# Substitutions in a minibinder against a HEAT repeat protein

The target is a HEAT repeat domain-containing protein from Gammaproteobacteria, possibly a single domain of it. Its site is mostly helical, with acidic side chains set among hydrophobic patches.

Target sequence: MNRNEALSFLRNHQPMPDDCDLTQELIDKYDEVRKFFIANPDKEVISLFLTSYGNGDGWGVYQLVEDVFYKCHFDDVVLEIKKILENPSIADSVRYWVTQVSAAFSDSKLKKGLEISLNSENEDIRDAAQLSLDMMDN

Starting minibinder, 83 residues: DLKKKVQKFNRKKKRILIDKVKNDPNYDEEDLEDFAEDAREEIKELFPDELAKLSDLDIERIFRGTYIDLLMMYKIVVLKFHQ

Modelled complex:
């Protein structure tokens, strides 16, 4: 796999399909792209991964995406999370997972976006926001 | 839907796990594996009828998702509080 193929895959899956529409081939390809960028860190993919989250947990793969972000500079990740969370019009799947990721990147710059998540009509998003805020304060 | 119920269960278990790992600097991967196995058994006890409707593969995906969710939270808490 080369960089252009990996970028093309991410751009064509914004977001990934719901878990009920996943195939083993599709999720394996997503995981291969994830591993490629762990080995080849690139700040361009931070936002692409953050907006790729579909409904569900990607058969366990979405939790592992954070390993990509751990290879990037902390401030670059925080900036992209901030931009996404402060946009009130993002899909619930994206808001849920980016709110979850925020627990790993505790920074006061994320508070405004997390307050939007805390006021979501979606209970799962509110729950995730409270967890991320609790991690930030401890 | 069972997936959403399990996700909610997993968030509750994550809150418990955070407390245990934060307050015990000797909490290790063996303790995490025990916690995750207990969570797996709790899912079987909470949702037996829903699980009975699924294939073995779908059941294993649910349990794998729970394990990975707990593992990633464990790593975050160790990184943050066990330095």

Binder helix 1 sets K3, K8 and R11 against target carboxylates, and I18 against target L131 and M135. Binder helix 4 runs from R61, on target W59, to F81, on target N138. All structures and binding effects here come from computation rather than measurement. Each step is compared with the working design, the best one so far.

## Step 1: Q7H + R64L

Variant Q7H + R64L shows a predicted loss in affinity. On helix 1, H7 gains a hydrogen bond to target D57, which Q7 only grazes. On helix 4, L64 gives up arginine's faint contact with target W59. Binder I18, I68 and M72 also lose packing, which may outweigh the new bond. Neither substitution is kept.

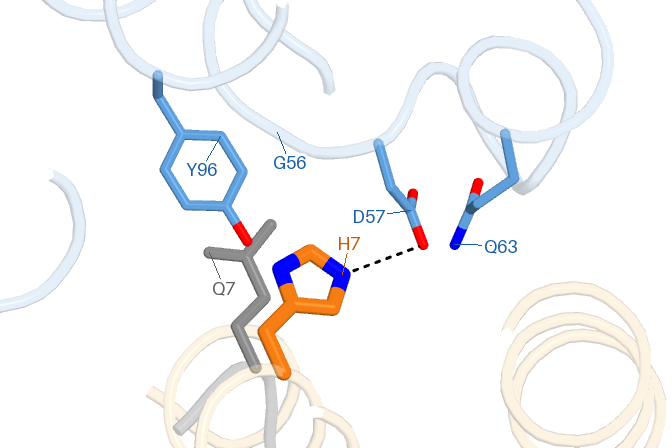
Q7H near target G56, D57, Q63 and Y96, with the old side chain gray, the new one orange and target residues blue. Throughout, dashed lines are the polar contacts of just the one model drawn; some don't hold up in repeat predictions, and the text doesn't count them.

## Step 2: I76H + V77Y

As far as predicted binding goes, I76H + V77Y is strongly detrimental. On helix 4, H76 stays against target A104, bonds to its backbone and reaches target Y70. Y77 trades valine's light touch on target M135 for a hydrogen bond to the target A103 backbone. However, binder I18 and M72 lose packing and K80 loses its bond to target M135, so fitting both rings may displace the helix. The pair is dropped.

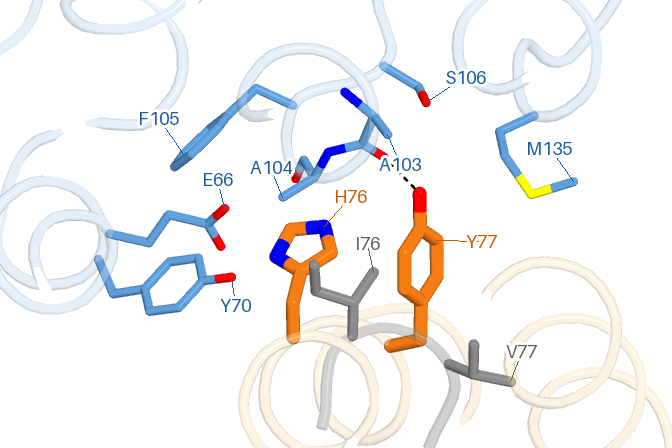
I76H + V77Y among target E66, Y70, A103, A104 and M135.

## Step 3: K75R + L79M

Against the target, K75R + L79M makes for a better predicted binder. Neither original helix 4 residue holds a steady contact, nor does R75, but M79 settles against target Y70. Flexible, sulfur-bearing methionine suits an aromatic ring and plausibly explains the gain, though it is not tested alone. Both substitutions enter the working design.

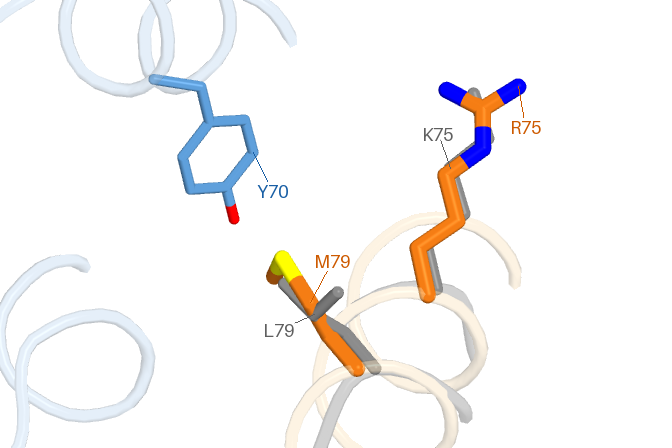
K75R + L79M with target Y70.

## Step 4: R15M + K22S

Looking at R15M + K22S, the computed binding verdict is unfavorable. In the working design, R15 on helix 1 lies against target L131 and forms a salt bridge with target D134. M15 does neither, and S22 drops lysine's marginal contact with target N138. Binder R11 also loses packing on target D124, and new packing by binder M73 and I76 apparently cannot compensate. The pair is discarded.

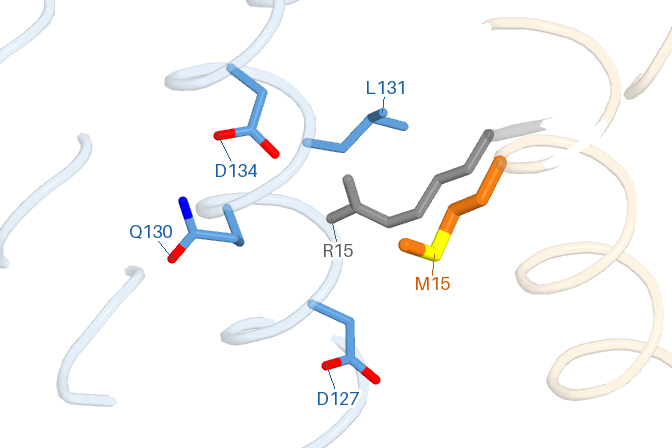
R15M beside target D127, Q130, L131 and D134.

## Step 5: R15Q + F81H

Variant R15Q + F81H gives a modelled loss in affinity. Neutral Q15 only skims target L131 and D134, without a salt bridge, while H81 on helix 4 loosens phenylalanine's contact with target N138. Either change could account for the loss, and the working design stands.

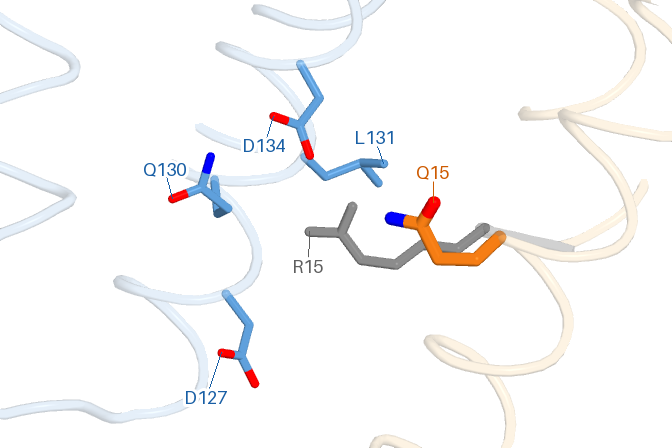
R15Q near target D127, Q130, L131 and D134.

## Step 6: R11G + R64E

For binding the target, R11G + R64E is predicted to be detrimental. R11 on helix 1 hydrogen-bonds to target Y96 and forms salt bridges with target D124 and D127, all of which glycine removes. E64 loses arginine's bond to the target W59 backbone. Both substitutions also make the binder more negative, probably a poor match for this acidic site. Neither is carried forward.

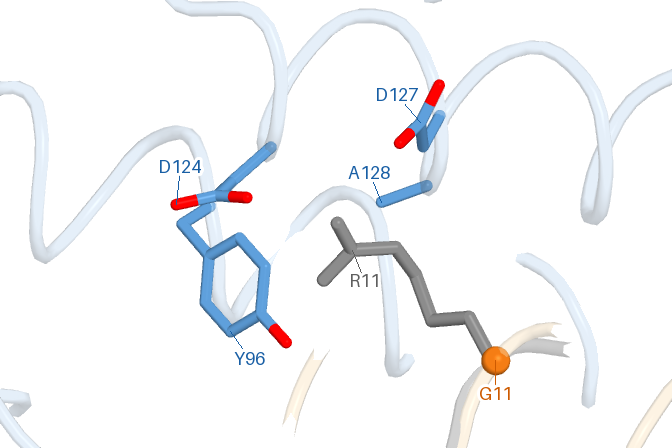
R11G facing target Y96, D124, D127 and A128.

## Step 7: D69P + K80H

D69P + K80H makes for a worse binder in the model. On helix 4, P69 brushes target Q63 much as aspartate does, but proline lacks a backbone NH and may strain the helix. H80 still rests on target M135 but loses lysine's bond to its backbone. Target E123 also switches its salt bridge from binder K8 to R11. The pair is set aside.

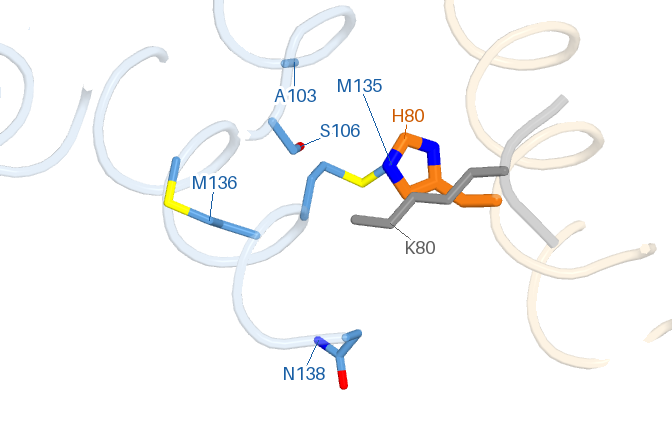
K80H near target A103, S106, M135, M136 and N138.

## Step 8: K8E + F81L

For K8E + F81L, the predicted binding verdict is unfavorable. Reversing the charge at position 8 on helix 1 breaks its salt bridge with target E123, and the smaller L81 leaves target N138. Binder R11 picks up that glutamate and M72 and M73 gain packing, seemingly too little in return. The working design is unchanged.

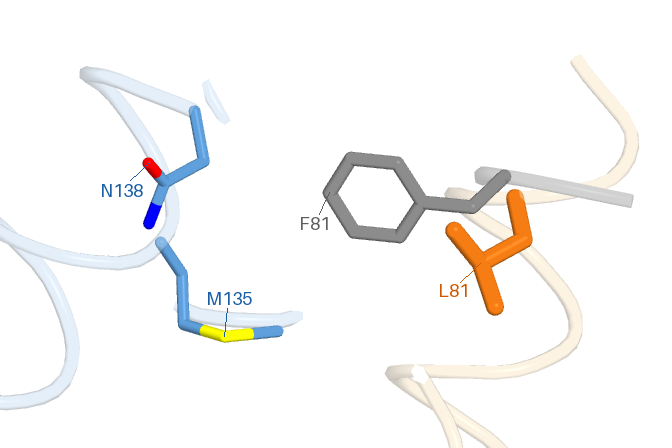
F81L beside target M135 and N138.

## Step 9: I76M + V77N

Variant I76M + V77N brings a computed loss in affinity. M76 extends isoleucine's contact with target A104 to target A103 and M135, while N77, like valine, only grazes target M135. These contacts do not explain the loss. Asparagine's polarity and low helix propensity may contribute. Neither substitution is retained.

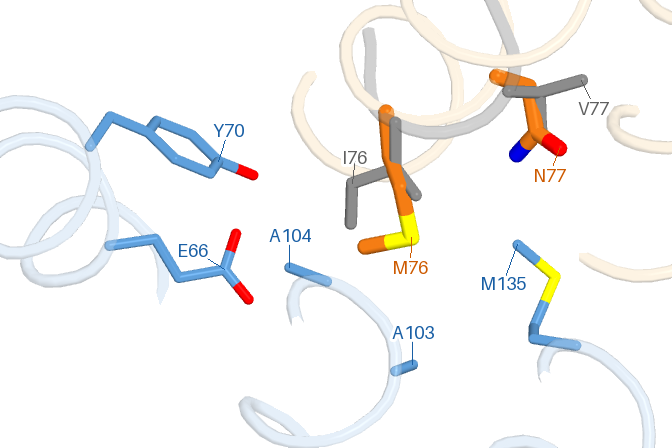
I76M + V77N among target E66, Y70, A103, A104 and M135.

## Step 10: D69H + F81K

As far as modelled binding goes, D69H + F81K is highly detrimental. H69 keeps a glancing contact with target Q63 and adds equally faint ones with target Y96 and Q100. K81 loses the ring's packing against target N138. That may matter, but the contacts leave the size of the drop unexplained. The pair is rejected.

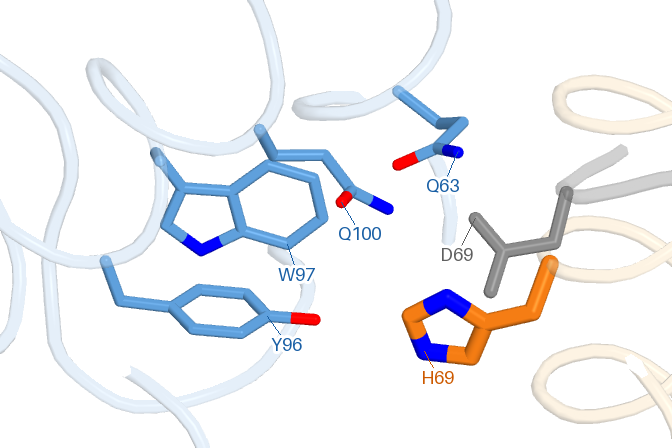
D69H near target Q63, Y96, W97 and Q100.

## Step 11: R15F

Against the target, R15F is expected to make a worse binder. Phenylalanine preserves the packing on target L131 but cannot form the salt bridge with target D134. This lone substitution suggests that position 15 needs charge as well as bulk, in line with the methionine and glutamine variants. R15 stays.

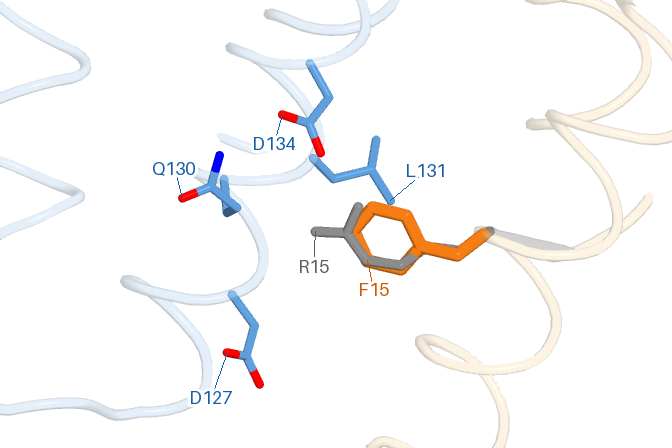
R15F beside target D127, Q130, L131 and D134.

## Step 12: R61A + I76F

Looking at R61A + I76F, the predicted binding verdict is strongly unfavorable. On helix 4, A61 is too short to lie against target W59 as arginine does. F76 retains target A104 and adds target M135, yet binder I68 loses target G60 and binder M72 loses target Q63. A missing anchor, a bulky ring or both may unseat the helix. Both substitutions are dropped.

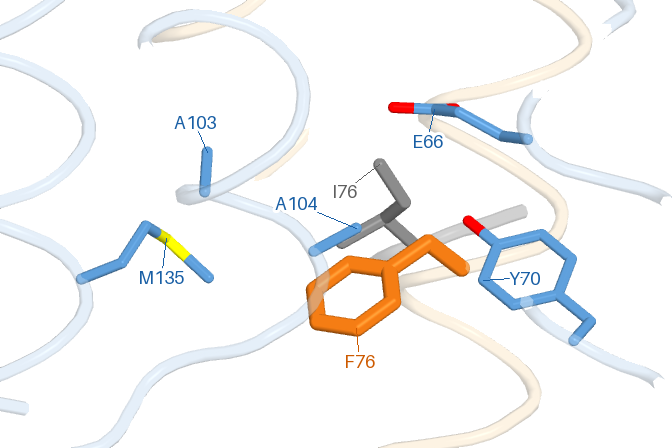
I76F among target E66, Y70, A103, A104 and M135.

## Step 13: F81Y

Variant F81Y shows essentially no change in predicted affinity. Tyrosine leaves target N138 and only brushes target M135, so the N138 contact seems dispensable. A large aromatic ring may be what counts, although the histidine, leucine and lysine variants each carry a second substitution that could explain their losses. The working design keeps F81.

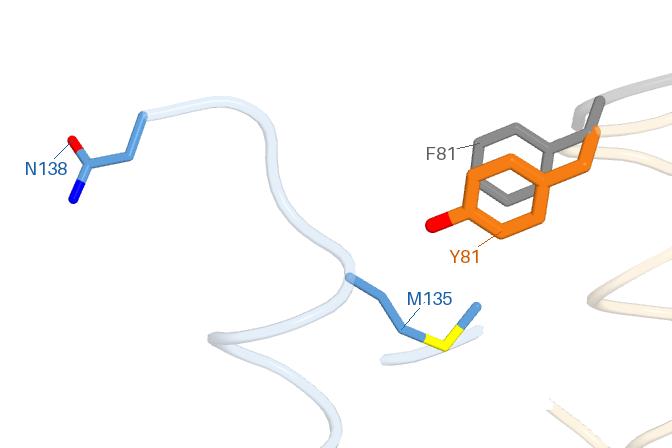
F81Y beside target M135 and N138.

## Step 14: I18R + I76H

For binding the target, I18R + I76H is computed to be beneficial. R18 preserves isoleucine's packing on target M135 and brings positive charge to an acidic neighborhood. H76 stays on target A104, adding packing against target E66 and hydrogen bonds to target E66 and Y70. Binder K3, R11 and M73 gain packing too.

The same histidine accompanies a large predicted loss in step 2, where it is paired with V77Y and makes neither of these bonds. Its value may depend on its neighbors, or R18 may supply the gain. Both substitutions join the working design.

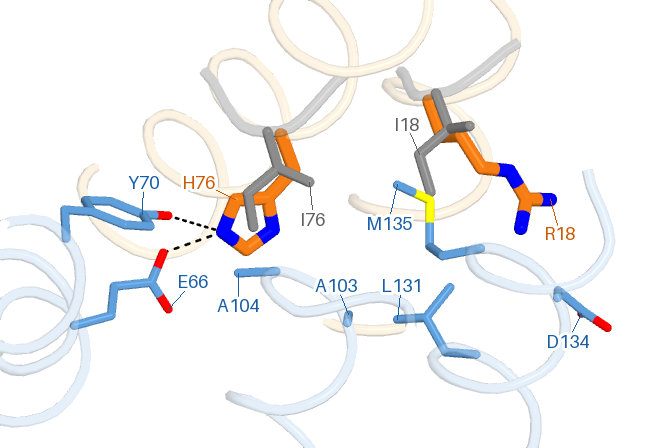
I18R + I76H with target E66, Y70, A104, L131, D134 and M135.

## Step 15: Q7N + K8H

Q7N + K8H makes for a far worse predicted binder. N7, a methylene shorter than glutamine, loses the hydrogen bond to the target G56 backbone. H8, likely neutral, loses the salt bridge with target E123. Binder K3 and R11 shed contacts as well, suggesting that this stretch of helix 1 loosens. The pair is discarded.

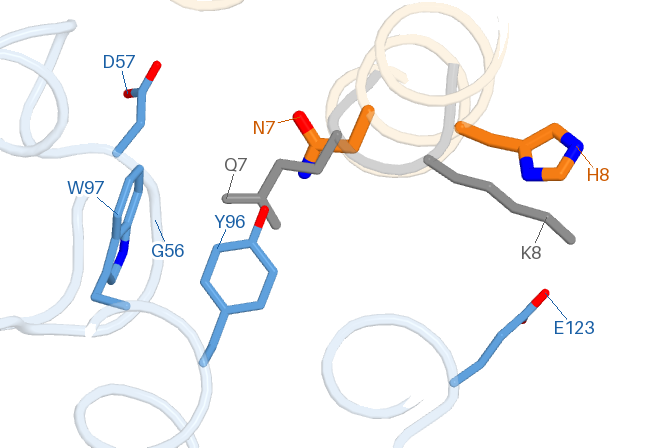
Q7N + K8H near target G56, D57, Y96, W97 and E123.

## Step 16: K8Y + R64E

For K8Y + R64E, the modelled binding verdict is strongly unfavorable. In the working design, K8 pairs with target E123 and R64 skims target W59 and L64. The variant cannot be placed reliably on the target, so its contacts are unknown. Lost charge complementarity is a plausible cause, consistent with steps 6 and 8. Neither substitution is kept.

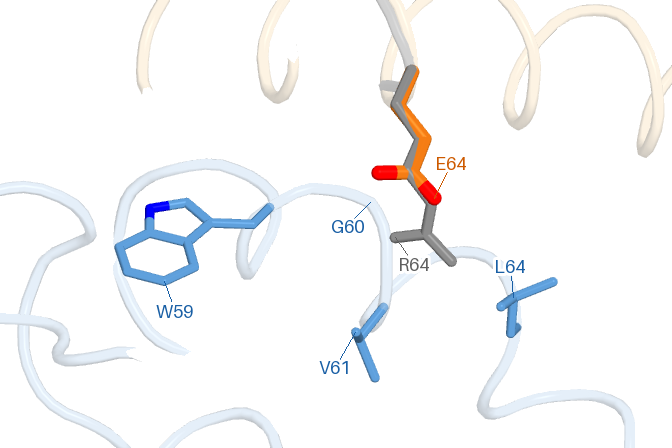
R64E, with the variant laid onto the earlier design's pose, near target W59, G60, V61 and L64.

## Step 17: M72Y + H76D

Variant M72Y + H76D gives a large predicted loss in affinity. On helix 4, Y72 keeps methionine's contacts with target Q63 and E66, reaches target L64 and hydrogen-bonds to target D67. D76 still bonds to target Y70, but puts a negative charge beside target E66, where histidine makes a hydrogen bond. That repulsion, with contacts lost at binder K3, I68 and D69, may outweigh the additions. The working design stands.

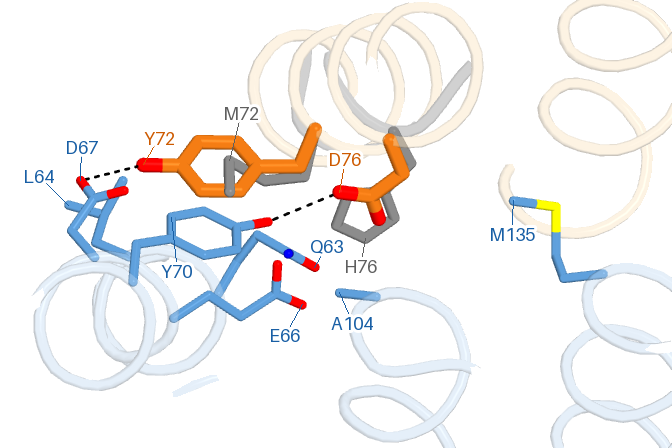
M72Y + H76D among target Q63, L64, E66, D67, Y70 and A104.

## Step 18: I68L

As far as predicted binding goes, I68L is beneficial. On helix 4, leucine meets target G60, Q63 and L64 just as isoleucine does, and the differences lie elsewhere. Binder K14 bonds to target Q100, the binder G65 backbone bonds to target Q63, and binder M72 reaches target W97, while binder K3 and D69 lose some contacts. Moving the side-chain branch away from the backbone may let the helix seat better. I68L is kept.

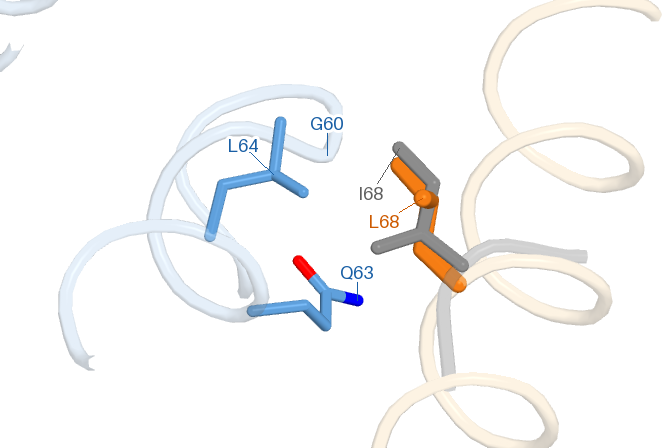
I68L against target G60, Q63 and L64.

## The design with I18R + I68L + K75R + I76H + L79M

This is the best design overall, with a confidently modelled interface and far better predicted binding than the start.

Final sequence: DLKKKVQKFNRKKKRILRDKVKNDPNYDEEDLEDFAEDAREEIKELFPDELAKLSDLDIERIFRGTYLDLLMMYRHVVMKFHQ

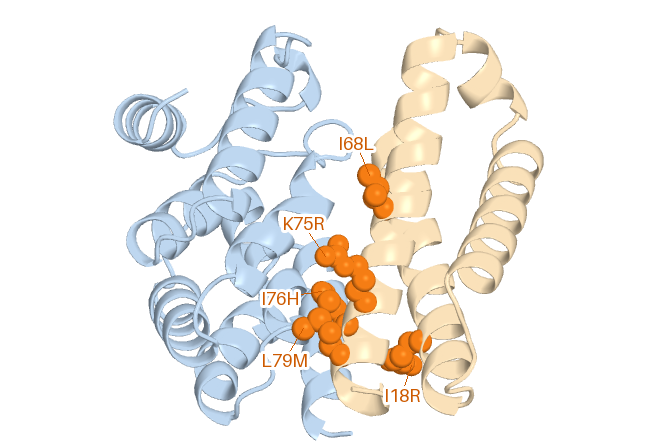
The whole final complex, with the target pale blue, the binder pale orange and side chains that differ from the start as orange spheres.

## What this target wants

On binder helix 1, the predictions favor long, positive side chains facing the target's acids. In the final model, K8 pairs with target E123, R11 with target D124 and D127, R15 with target D127, and R18 with target D134. R15 and R18 also lie on target L131 and M135, respectively, so arginine offers both charge and packing. Position 15 has the most direct support, since phenylalanine alone lowers predicted affinity.

On binder helix 4, they favor hydrophobic packing edged with polar contacts. Leucine beats isoleucine at 68, M72 lies between target Q63 and W97, and M79 covers target Y70. Around them, R61 rests on target W59, R75 pairs with target D67, and H76 bonds to target E66, though that bond appears to depend on context. Binder position 81 accepts phenylalanine or tyrosine.

The predictions disfavor variants that strip positive charge from binder positions 8, 11, 15 or 61, place an acid at 64 or 76, put proline at 69, or crowd 76 and 77 with large rings. Most of these warnings come from paired substitutions, so individual blame is uncertain. A new contact is best judged by what happens to the rest of the interface, since several variants gain one and still lose predicted affinity.